Researcher: How does an antibody grip a site that mixes greasy helical patches, acidic side chains and a polar tail? The target is a DUF4174 domain-containing protein from Psychromonas.

Target: MQYILLLLVMLTTTSCEAQAENLNNISELMWKNRVILLLSSDDDKRNQQLFAKYKEAVIDRDLVWFIVQDTQVISNYQGGISMQFVERTKDTFPLNKYRVLLIGKDGGIKLRAQQLDITELISTIDSMPMRQQEMLQQND

Starting Fv: VH: QVQLVQSGAEVKKPGASVKVSCKASGYLLFDPGIHWVRQAPGQRPEWMGWIGLTSNLTKYSQKFQDRVNLTRDTSASTVFMELINLRFEDTAIYYCIRQRKFNPWGQGTLVTVSS VL: EIVLTQSPLSLPVTLGQPASISCRSSQDLSKLKNKNSLNWFQQRPGQSPRRLIYKISNRDSGVPDRFSGSGSGTDFTLRISRVEAEDIGVYYCMQSSELPFTFGQGTRLEIK

A model of the two together, with the target as the first chain:
């Protein structure tokens, strides 16, 4: 009975769907997405072209990528991103030391590199037990 | 667009083995895997196993696990299904199948086991 | 291992008439990790199977809208609203909710 009333409210106001808060930090993606952080560089266009070329592989692995600039990011994230996201991300992750970081769904750093290597990235993800379970279910 | 092209029909004696190849044309861009299914004449299809394309993982139906081996040659975009100790009831069409949407299927490889 | 039982096994139909094929699962597919992964395949004479429906009711791209899937739990149905000549063949339900994947016996659709 409660769910019927909630449906009526949603039908009468499309703004009644909860507005997704802007993404404030990487931890909000835990258990939903794997995250690739890249410190912005002269490689940004090349890296975006690689993510576009391998878009199906990115989607299959629940990958969200962020090219982290001084005050903003370039990303495939579908929602809004808060103004504090860059600072919080740089405070949490050692992007000055490792210009490319892979963060697993558990929030742990799984790969540290200086340049994006798609083959290395994919093989690292696909060696993980959680990913191997996902692979068996990807028949649709 | 991806196509899967399998090796040609084979005639084998009981006790022999067969190795069916499945070559991908087109790009399998880090796809998860390839399924193998067989279909004996007039029978339902049977799932035999699965091989990962980006991992060293294989899964086998318990019915076949002692006699089937799935391997791959990534340099040639080819997977292989080997079935050993062949029996008359192994006479079937063998298919490799792209895991994504079960599409495409290979054209099938008829393996006939006869004395 | 999950057993799928189809009925009828032979289905003669008149062109333009509806057809309905039943599939029953030995286990409730809504309770498995890859839940509700009940698929329908069409195998035309001399061809490999082609998936029509996935996750009970979703049509694959390019599948005519005269094909529909329904059901839940252990009981599933493929319906063809208006049979055409190219629909001749064998129809299989298949579950991909749990390894090993398993198929029904097939239903041979024939034109009267």
């Amino acid at each position: 009975m409660q769910y019927i009333l909630l449906l009526l409210v949603m039908l009468t106001t499309t703004s009644c769907e909860a507005q997704a808060e802007n993404l404030n930090n990487i931890s909000e993606l835990m258990w939903k997405n794997r995250v690739i952080l890249l410190l912005s560089s002269d490689d940004d266009k090349r890296n975006q072209q690689l993510f576009a070329k391998y878009k199906e592989a990115v989607i299959d692995r629940d990958l969200v990528w962020f090219i982290v600039q001084d005050t903003q990011v370039i990303s495939n994230y579908q929602g809004g991103i808060s103004m504090q996201f860059v600072e919080r991300t740089k405070d949490t992750f050692p992007l000055n030391k490792y210009r490319v970081l892979l963060i697993g769904k558990d929030g742990g750093i799984k790969l540290r590199a200086q340049q994006l290597d798609i083959t290395e990235l994919i093989s690292t993800i696909d060696s993980m037990p959680m990913r191997q379970q996902e692979m068996l279910q990807q028949n649709d | 667009q991806v196509q899967l092209v399998q090796s040609g029909a084979e005639v084998k004696k009981p006790g022999a083995s067969v190795k069916v190849s499945c070559k991908a044309s087109g790009y399998l861009l880090f796809d998860p895997g390839i399924h193998w299914v067989r279909q004996a004449p007039g029978q339902r299809p049977e799932w035999m196993g699965w091989i990962g394309l980006t991992s060293n993982l294989t899964k086998y139906s318990q019915k076949f696990q002692d006699r089937v081996n799935l391997t791959r040659d990534t340099s040639a975009s080819t997977v292989f299904m080997e079935l050993i100790n062949l029996r008359f009831e192994d006479t079937a069409i063998y298919y490799c199948i792209r895991q994504r949407k079960f599409n495409p299927w290979g054209q099938g490889t008829l393996v006939t086991v006869s004395s | 291992e999950i057993v799928l039982t189809q009925s009828p096994l032979s289905l003669p139909v008149t062109l333009g008439q509806p057809a309905s094929i039943s599939c029953r699962s030995s286990q409730d597919l809504s309770k498995l990790k890859n839940k509700n992964s009940l698929n329908w395949f069409q195998q035309r004479p001399g061809q490999s199977p082609r998936r029509l429906i996935y996750k009970i009711s979703n049509r694959d791209s390019g599948v005519p809208d005269r094909f529909s899937g329904s059901g839940s739990g252990t009981d599933f149905t493929l319906r063809i609203s208006r049979v055409e000549a190219e629909d001749i063949g064998v129809y299989y339900c298949m579950q991909s909710s749990e390894l090993p994947f398993t198929f029904g016996q097939g239903t041979r659709l024939e034109i009267k």

Modeller: Every structure and binding outcome here is computed, and none is measured. Numbering is sequential along each chain. Binder residues are marked heavy or light; unmarked ones are the target's.

Researcher: Heavy F30 lies against Y54, A57, I118, T119 and I122, heavy F102 meets N139, and light L99 has no steady partner. Do heavy F30G, heavy F102W and light L99V improve complementarity?

Modeller: No, predicted binding worsens. The tryptophan hydrogen-bonds to N139 and the valine reaches L136, but glycine keeps only a backbone bond to R61. Lost packing may contribute, though no swap is isolated.

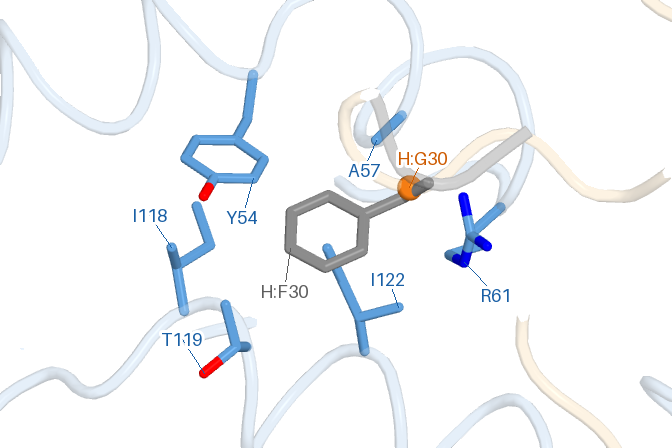
Heavy F30G near Y54 and I122, with old side chain gray, new residue orange and target blue. Only one of the repeated predictions is pictured each time, with dashes for its possible hydrogen bonds; the description keeps to bonds found in a majority of the models.

Researcher: Heavy Q99 hydrogen-bonds to N139 and the backbone of M135 and Q138. Does heavy Q99H bind less well than the parent, our best so far?

Modeller: Yes, far less well in the prediction. Histidine keeps the backbone bonds but loses the N139 bond, and two salt bridges to D140 disappear. The ring probably displaces the tail.

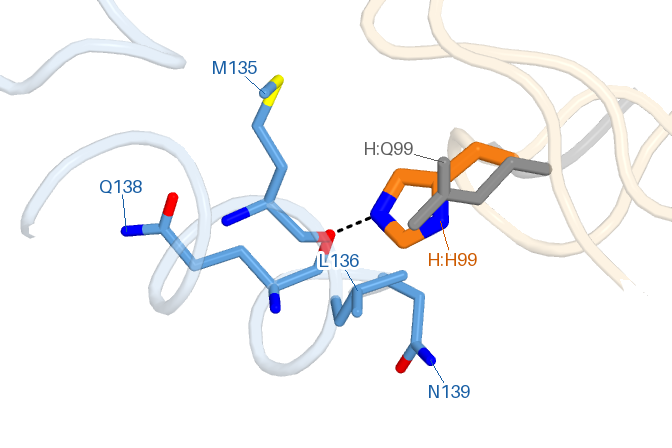
Heavy Q99H with M135, Q138 and N139.

Researcher: Is heavy F30D, replacing the ring against Y54 and I122, an upgrade?

Modeller: No, it's a large predicted downgrade, with no reliable pose. A carboxylate likely suits that greasy patch poorly.

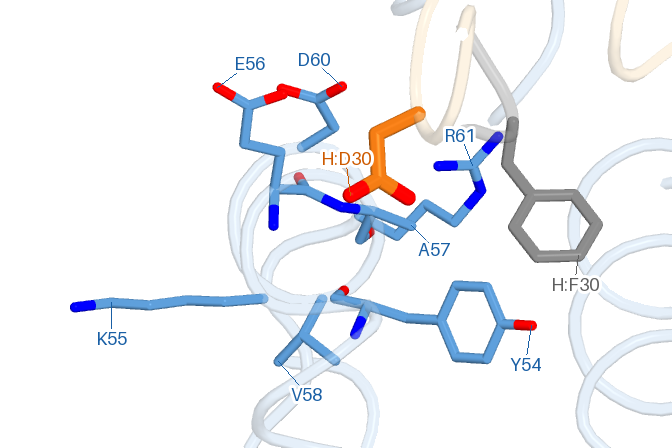
Heavy F30D laid onto the parent's pose, near Y54, A57 and D60.

Researcher: Heavy Y27 touches Y54, heavy S55 grazes D126, Q132 and M135, and heavy R100 pairs with D60. Is binding better with heavy Y27K, S55P and R100P?

Modeller: No, it's predicted to be far worse, and the complex cannot be placed confidently. Losing the salt bridge or constraining loops with proline could be responsible.

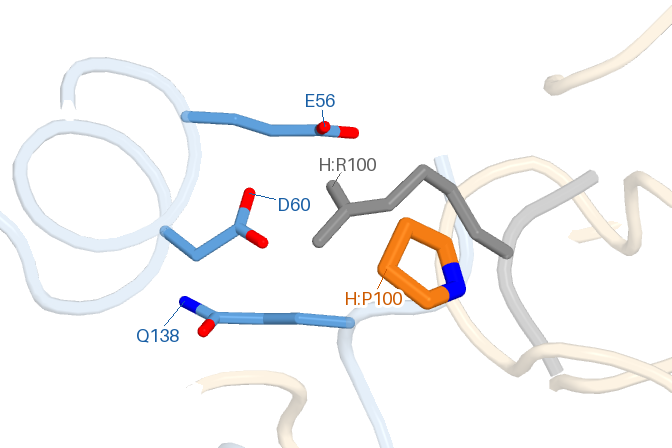
Heavy R100P with E56, D60 and Q138.

Researcher: Heavy Y27 and F30 share Y54, while light K55 pairs with D140. Will the target be held less tightly after heavy Y27T, heavy F30M and light K55R?

Modeller: Yes, less tightly, as modelled. Methionine and arginine preserve their positions' contacts, but threonine leaves Y54 and light R51 loses its D140 bridge. Either loss might matter.

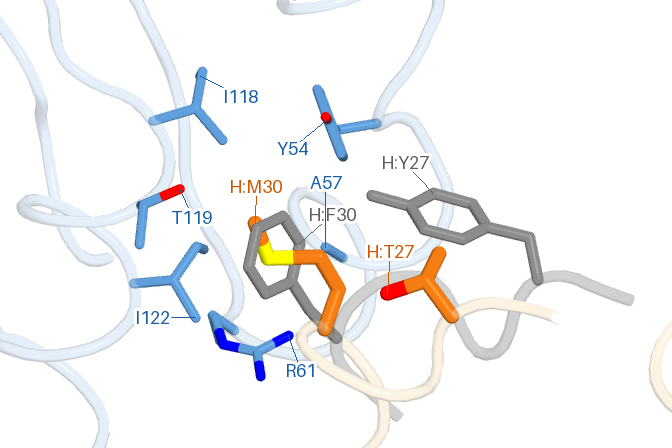
Heavy F30M and Y27T with Y54, I118 and I122.

Researcher: Heavy L29 also rests on Y54. If I order heavy L29I, should I expect better or worse binding?

Modeller: Neither, the prediction is about the same. Isoleucine offers Y54 similar hydrocarbon, which seems sufficient, although heavy Q99 drops its N139 bond. The parent stays.

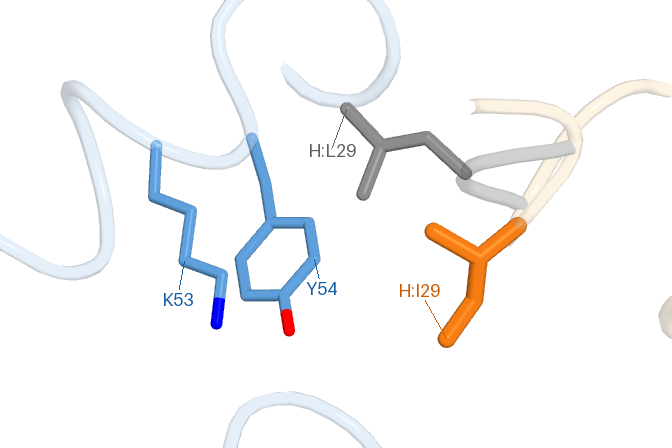
Heavy L29I with K53 and Y54.

Researcher: Heavy P32 touches M135, heavy S55 skims D126, and heavy R100 bridges to D60. Do heavy P32V, S55Y and R100H improve the fit?

Modeller: No, computed binding worsens sharply. Valine keeps M135 and tyrosine reaches D126 and S127, but histidine only brushes N139. The missing salt bridge is a plausible cause.

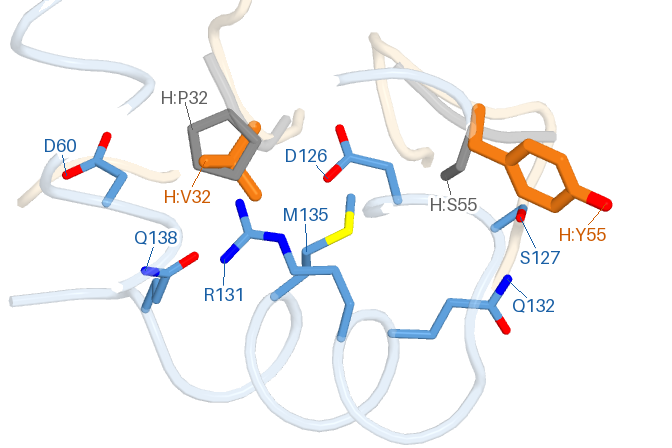
Heavy P32V and S55Y with D126, S127 and M135.

Researcher: Does heavy R100T, changing only that partner of D60, bind less well than the parent?

Modeller: Yes, far less well by prediction, with no dependable pose. This isolated swap suggests that the acidic patch favors a long, positive side chain here.

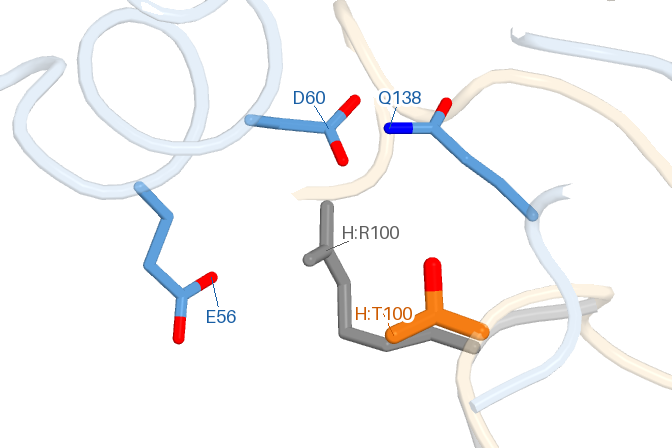
Heavy R100T with E56, D60 and Q138.

Researcher: Heavy L28 has no steady contact, heavy P32 meets M135, and heavy L57 meets Q132. Are heavy L28I, P32R and L57F an upgrade?

Modeller: Yes, a predicted upgrade, and all three enter the parent. Arginine bridges to D60 and bonds to the backbone of Q138 and D140. Phenylalanine keeps Q132, isoleucine stays unengaged, and light K55 loses its D140 bridge. Tying helix to tail may explain the gain, but this step cannot apportion credit.

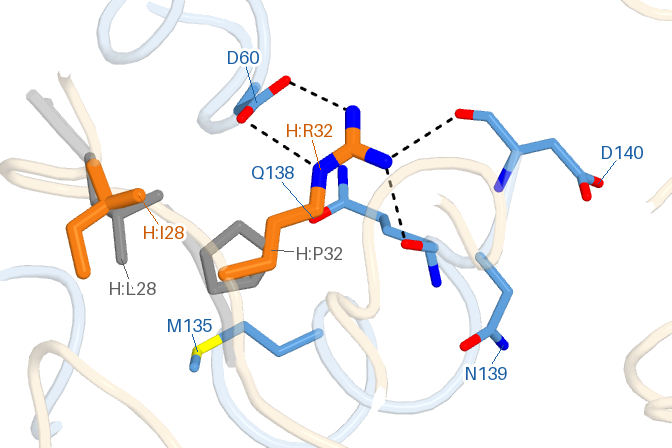
Heavy P32R and L28I with D60, Q138 and D140.

Researcher: Light F101 sits against N139. Is binding better with light F101Y?

Modeller: No, it's modelled as worse. Tyrosine adds hydrogen bonds to N139 and the L136 backbone, so the contacts don't explain the drop.

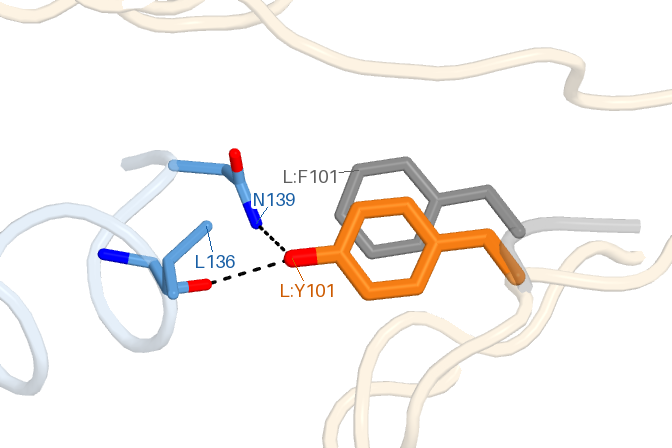
Light F101Y with L136 and N139.

Researcher: Heavy K101 touches D140 and bonds backbone to backbone with N139. Will the grip loosen after heavy K101P?

Modeller: Yes, it's expected to loosen greatly, and no convincing pose emerges. Proline lacks an amide hydrogen and restricts the backbone, probably disrupting that pairing.

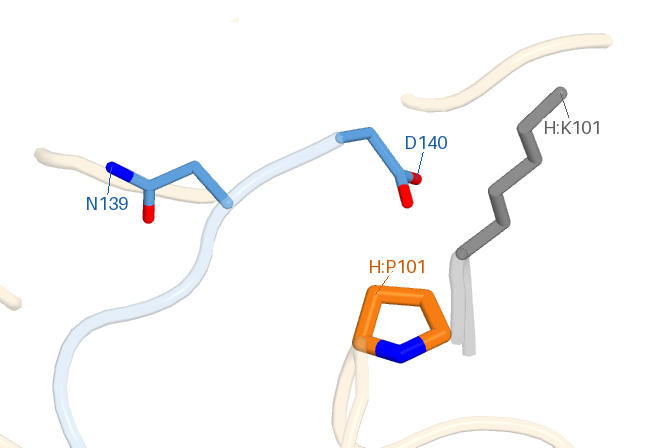
Heavy K101P with N139 and D140.

Researcher: Heavy F102, in CDR-H3, leans on N139. Before I order heavy F102L, does it bind better or worse?

Modeller: Better; predicted binding improves, and the swap is kept. Leucine contacts Q138, light N34 bonds to that residue's backbone, and heavy R100 gains a bridge to E56. The smaller side chain may let the tail settle.

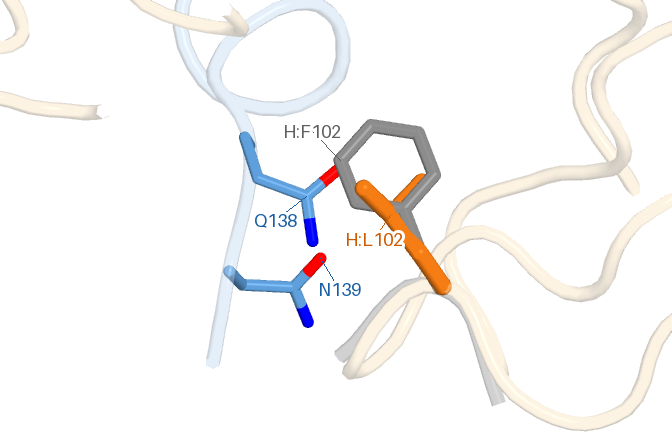
Heavy F102L with Q138 and N139.

Researcher: Light Y54, in the framework, lies against D140. Does light Y54R improve complementarity?

Modeller: No, modelled binding falls steeply. Arginine touches D140 without forming a salt bridge, and heavy Q99 loses its bonds to Q137 and N139. The aromatic ring may help position the tail.

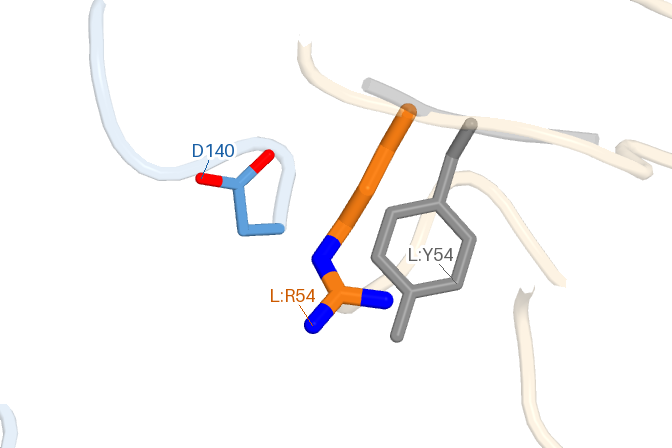
Light Y54R with D140.

Researcher: Heavy Q99 now bonds to M135, Q137, Q138 and N139. Does heavy Q99T bind less well than the parent?

Modeller: Yes, less well, as computed. Threonine merely grazes M135 and N139, and is probably too short to maintain glutamine's network.

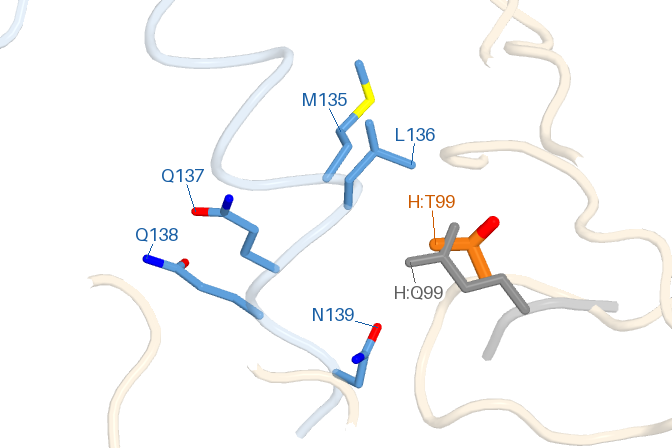
Heavy Q99T with M135 through N139.

Researcher: Light L99, in CDR-L3, now touches L136. Is light L99I an upgrade?

Modeller: No, it's a predicted downgrade. Isoleucine still meets L136, but heavy F30 loses its R61 bond and heavy R32 changes partners. Branching nearer the backbone might shift the fit, though the cause is unclear.

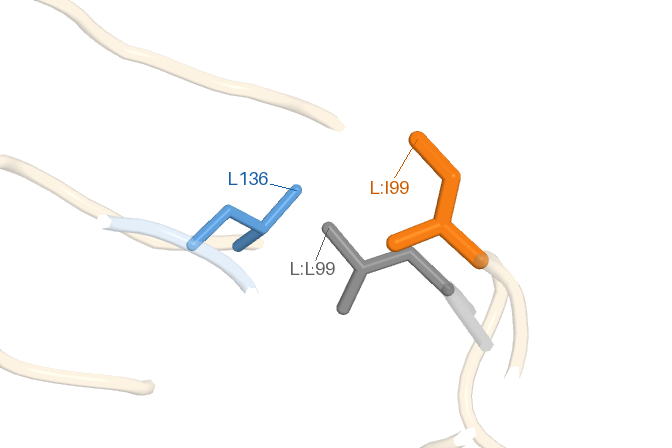
Light L99I with L136.

Researcher: Heavy R32 bridges to D60 and bonds to the E134 and Q137 backbone, but sits near positive R131. Is binding better with heavy R32I?

Modeller: No, the prediction is worse. Isoleucine rests on M135 and Q138 without those polar links, which apparently outweigh any repulsion from R131.

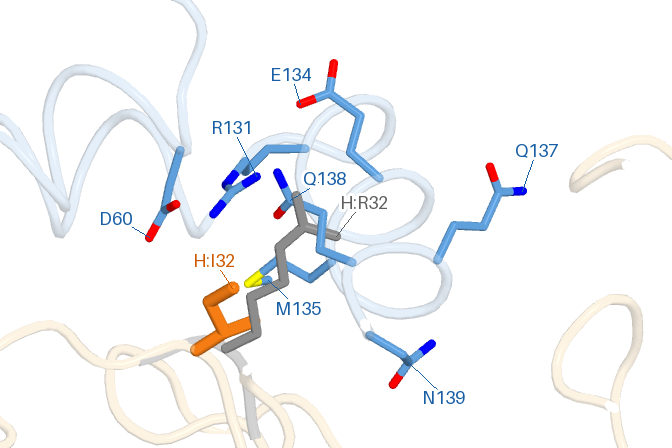
Heavy R32I with D60, R131, M135 and Q138.

Researcher: Heavy F30 covers Y54, A57, I118 and I122, heavy G52 grazes M135, and heavy S55 skims D126, Q132 and M135. Will the target be held less tightly after heavy F30G, G52A and S55V?

Modeller: No, more tightly by prediction, so all three are kept. Glycine retains the R61 backbone bond, alanine still grazes M135, valine presses on D126, and heavy L29 reaches I122. That repacking may compensate for the ring. Heavy F30G also appears in a losing combination, so it cannot take the credit alone.

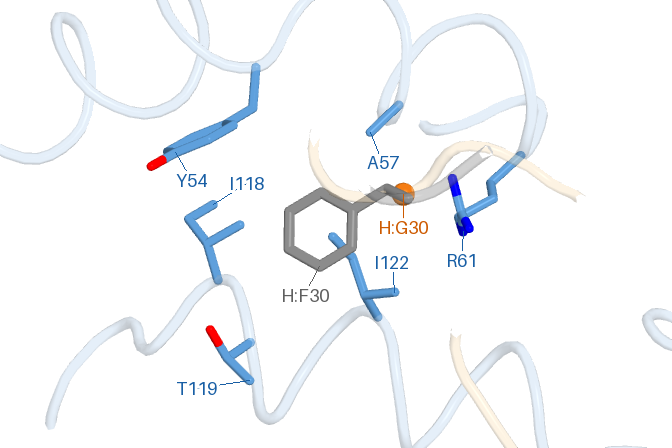
Heavy F30G with Y54, R61 and I122.

Researcher: Which design comes out best?

Modeller: The one carrying heavy L28I, F30G, P32R, G52A, S55V, L57F and F102L. It has a confidently modelled interface and is predicted to bind far better than the start.

Its sequence: VH: QVQLVQSGAEVKKPGASVKVSCKASGYILGDRGIHWVRQAPGQRPEWMGWIALTVNFTKYSQKFQDRVNLTRDTSASTVFMELINLRFEDTAIYYCIRQRKLNPWGQGTLVTVSS VL: EIVLTQSPLSLPVTLGQPASISCRSSQDLSKLKNKNSLNWFQQRPGQSPRRLIYKISNRDSGVPDRFSGSGSGTDFTLRISRVEAEDIGVYYCMQSSELPFTFGQGTRLEIK

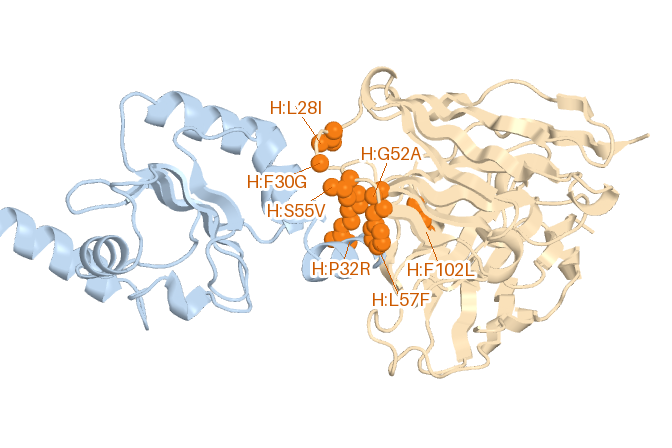
The whole final complex, target pale blue and binder pale orange, with changed side chains as orange spheres.

Researcher: What does this target want from a binder?

Modeller: The predictions favor arginines at heavy 32 and 100, facing acidic D60 and E56. Along the tail, they favor glutamine at heavy 99 for hydrogen bonding, a backbone free to pair at heavy 101, leucine over phenylalanine at heavy 102, and tyrosine at light 54 against D140. Hydrophobic heavy L29, W50 and F57 cover Y54, I122, M135 and L136. Heavy 30 can be phenylalanine or, with suitable accompanying swaps, glycine.

They disfavor aspartate at heavy 30, proline at heavy 101, and giving up either arginine or the glutamine. Even conservative swaps at light 99 and 101 lower predicted binding, so an extra hydrogen bond or a preserved contact is no guarantee.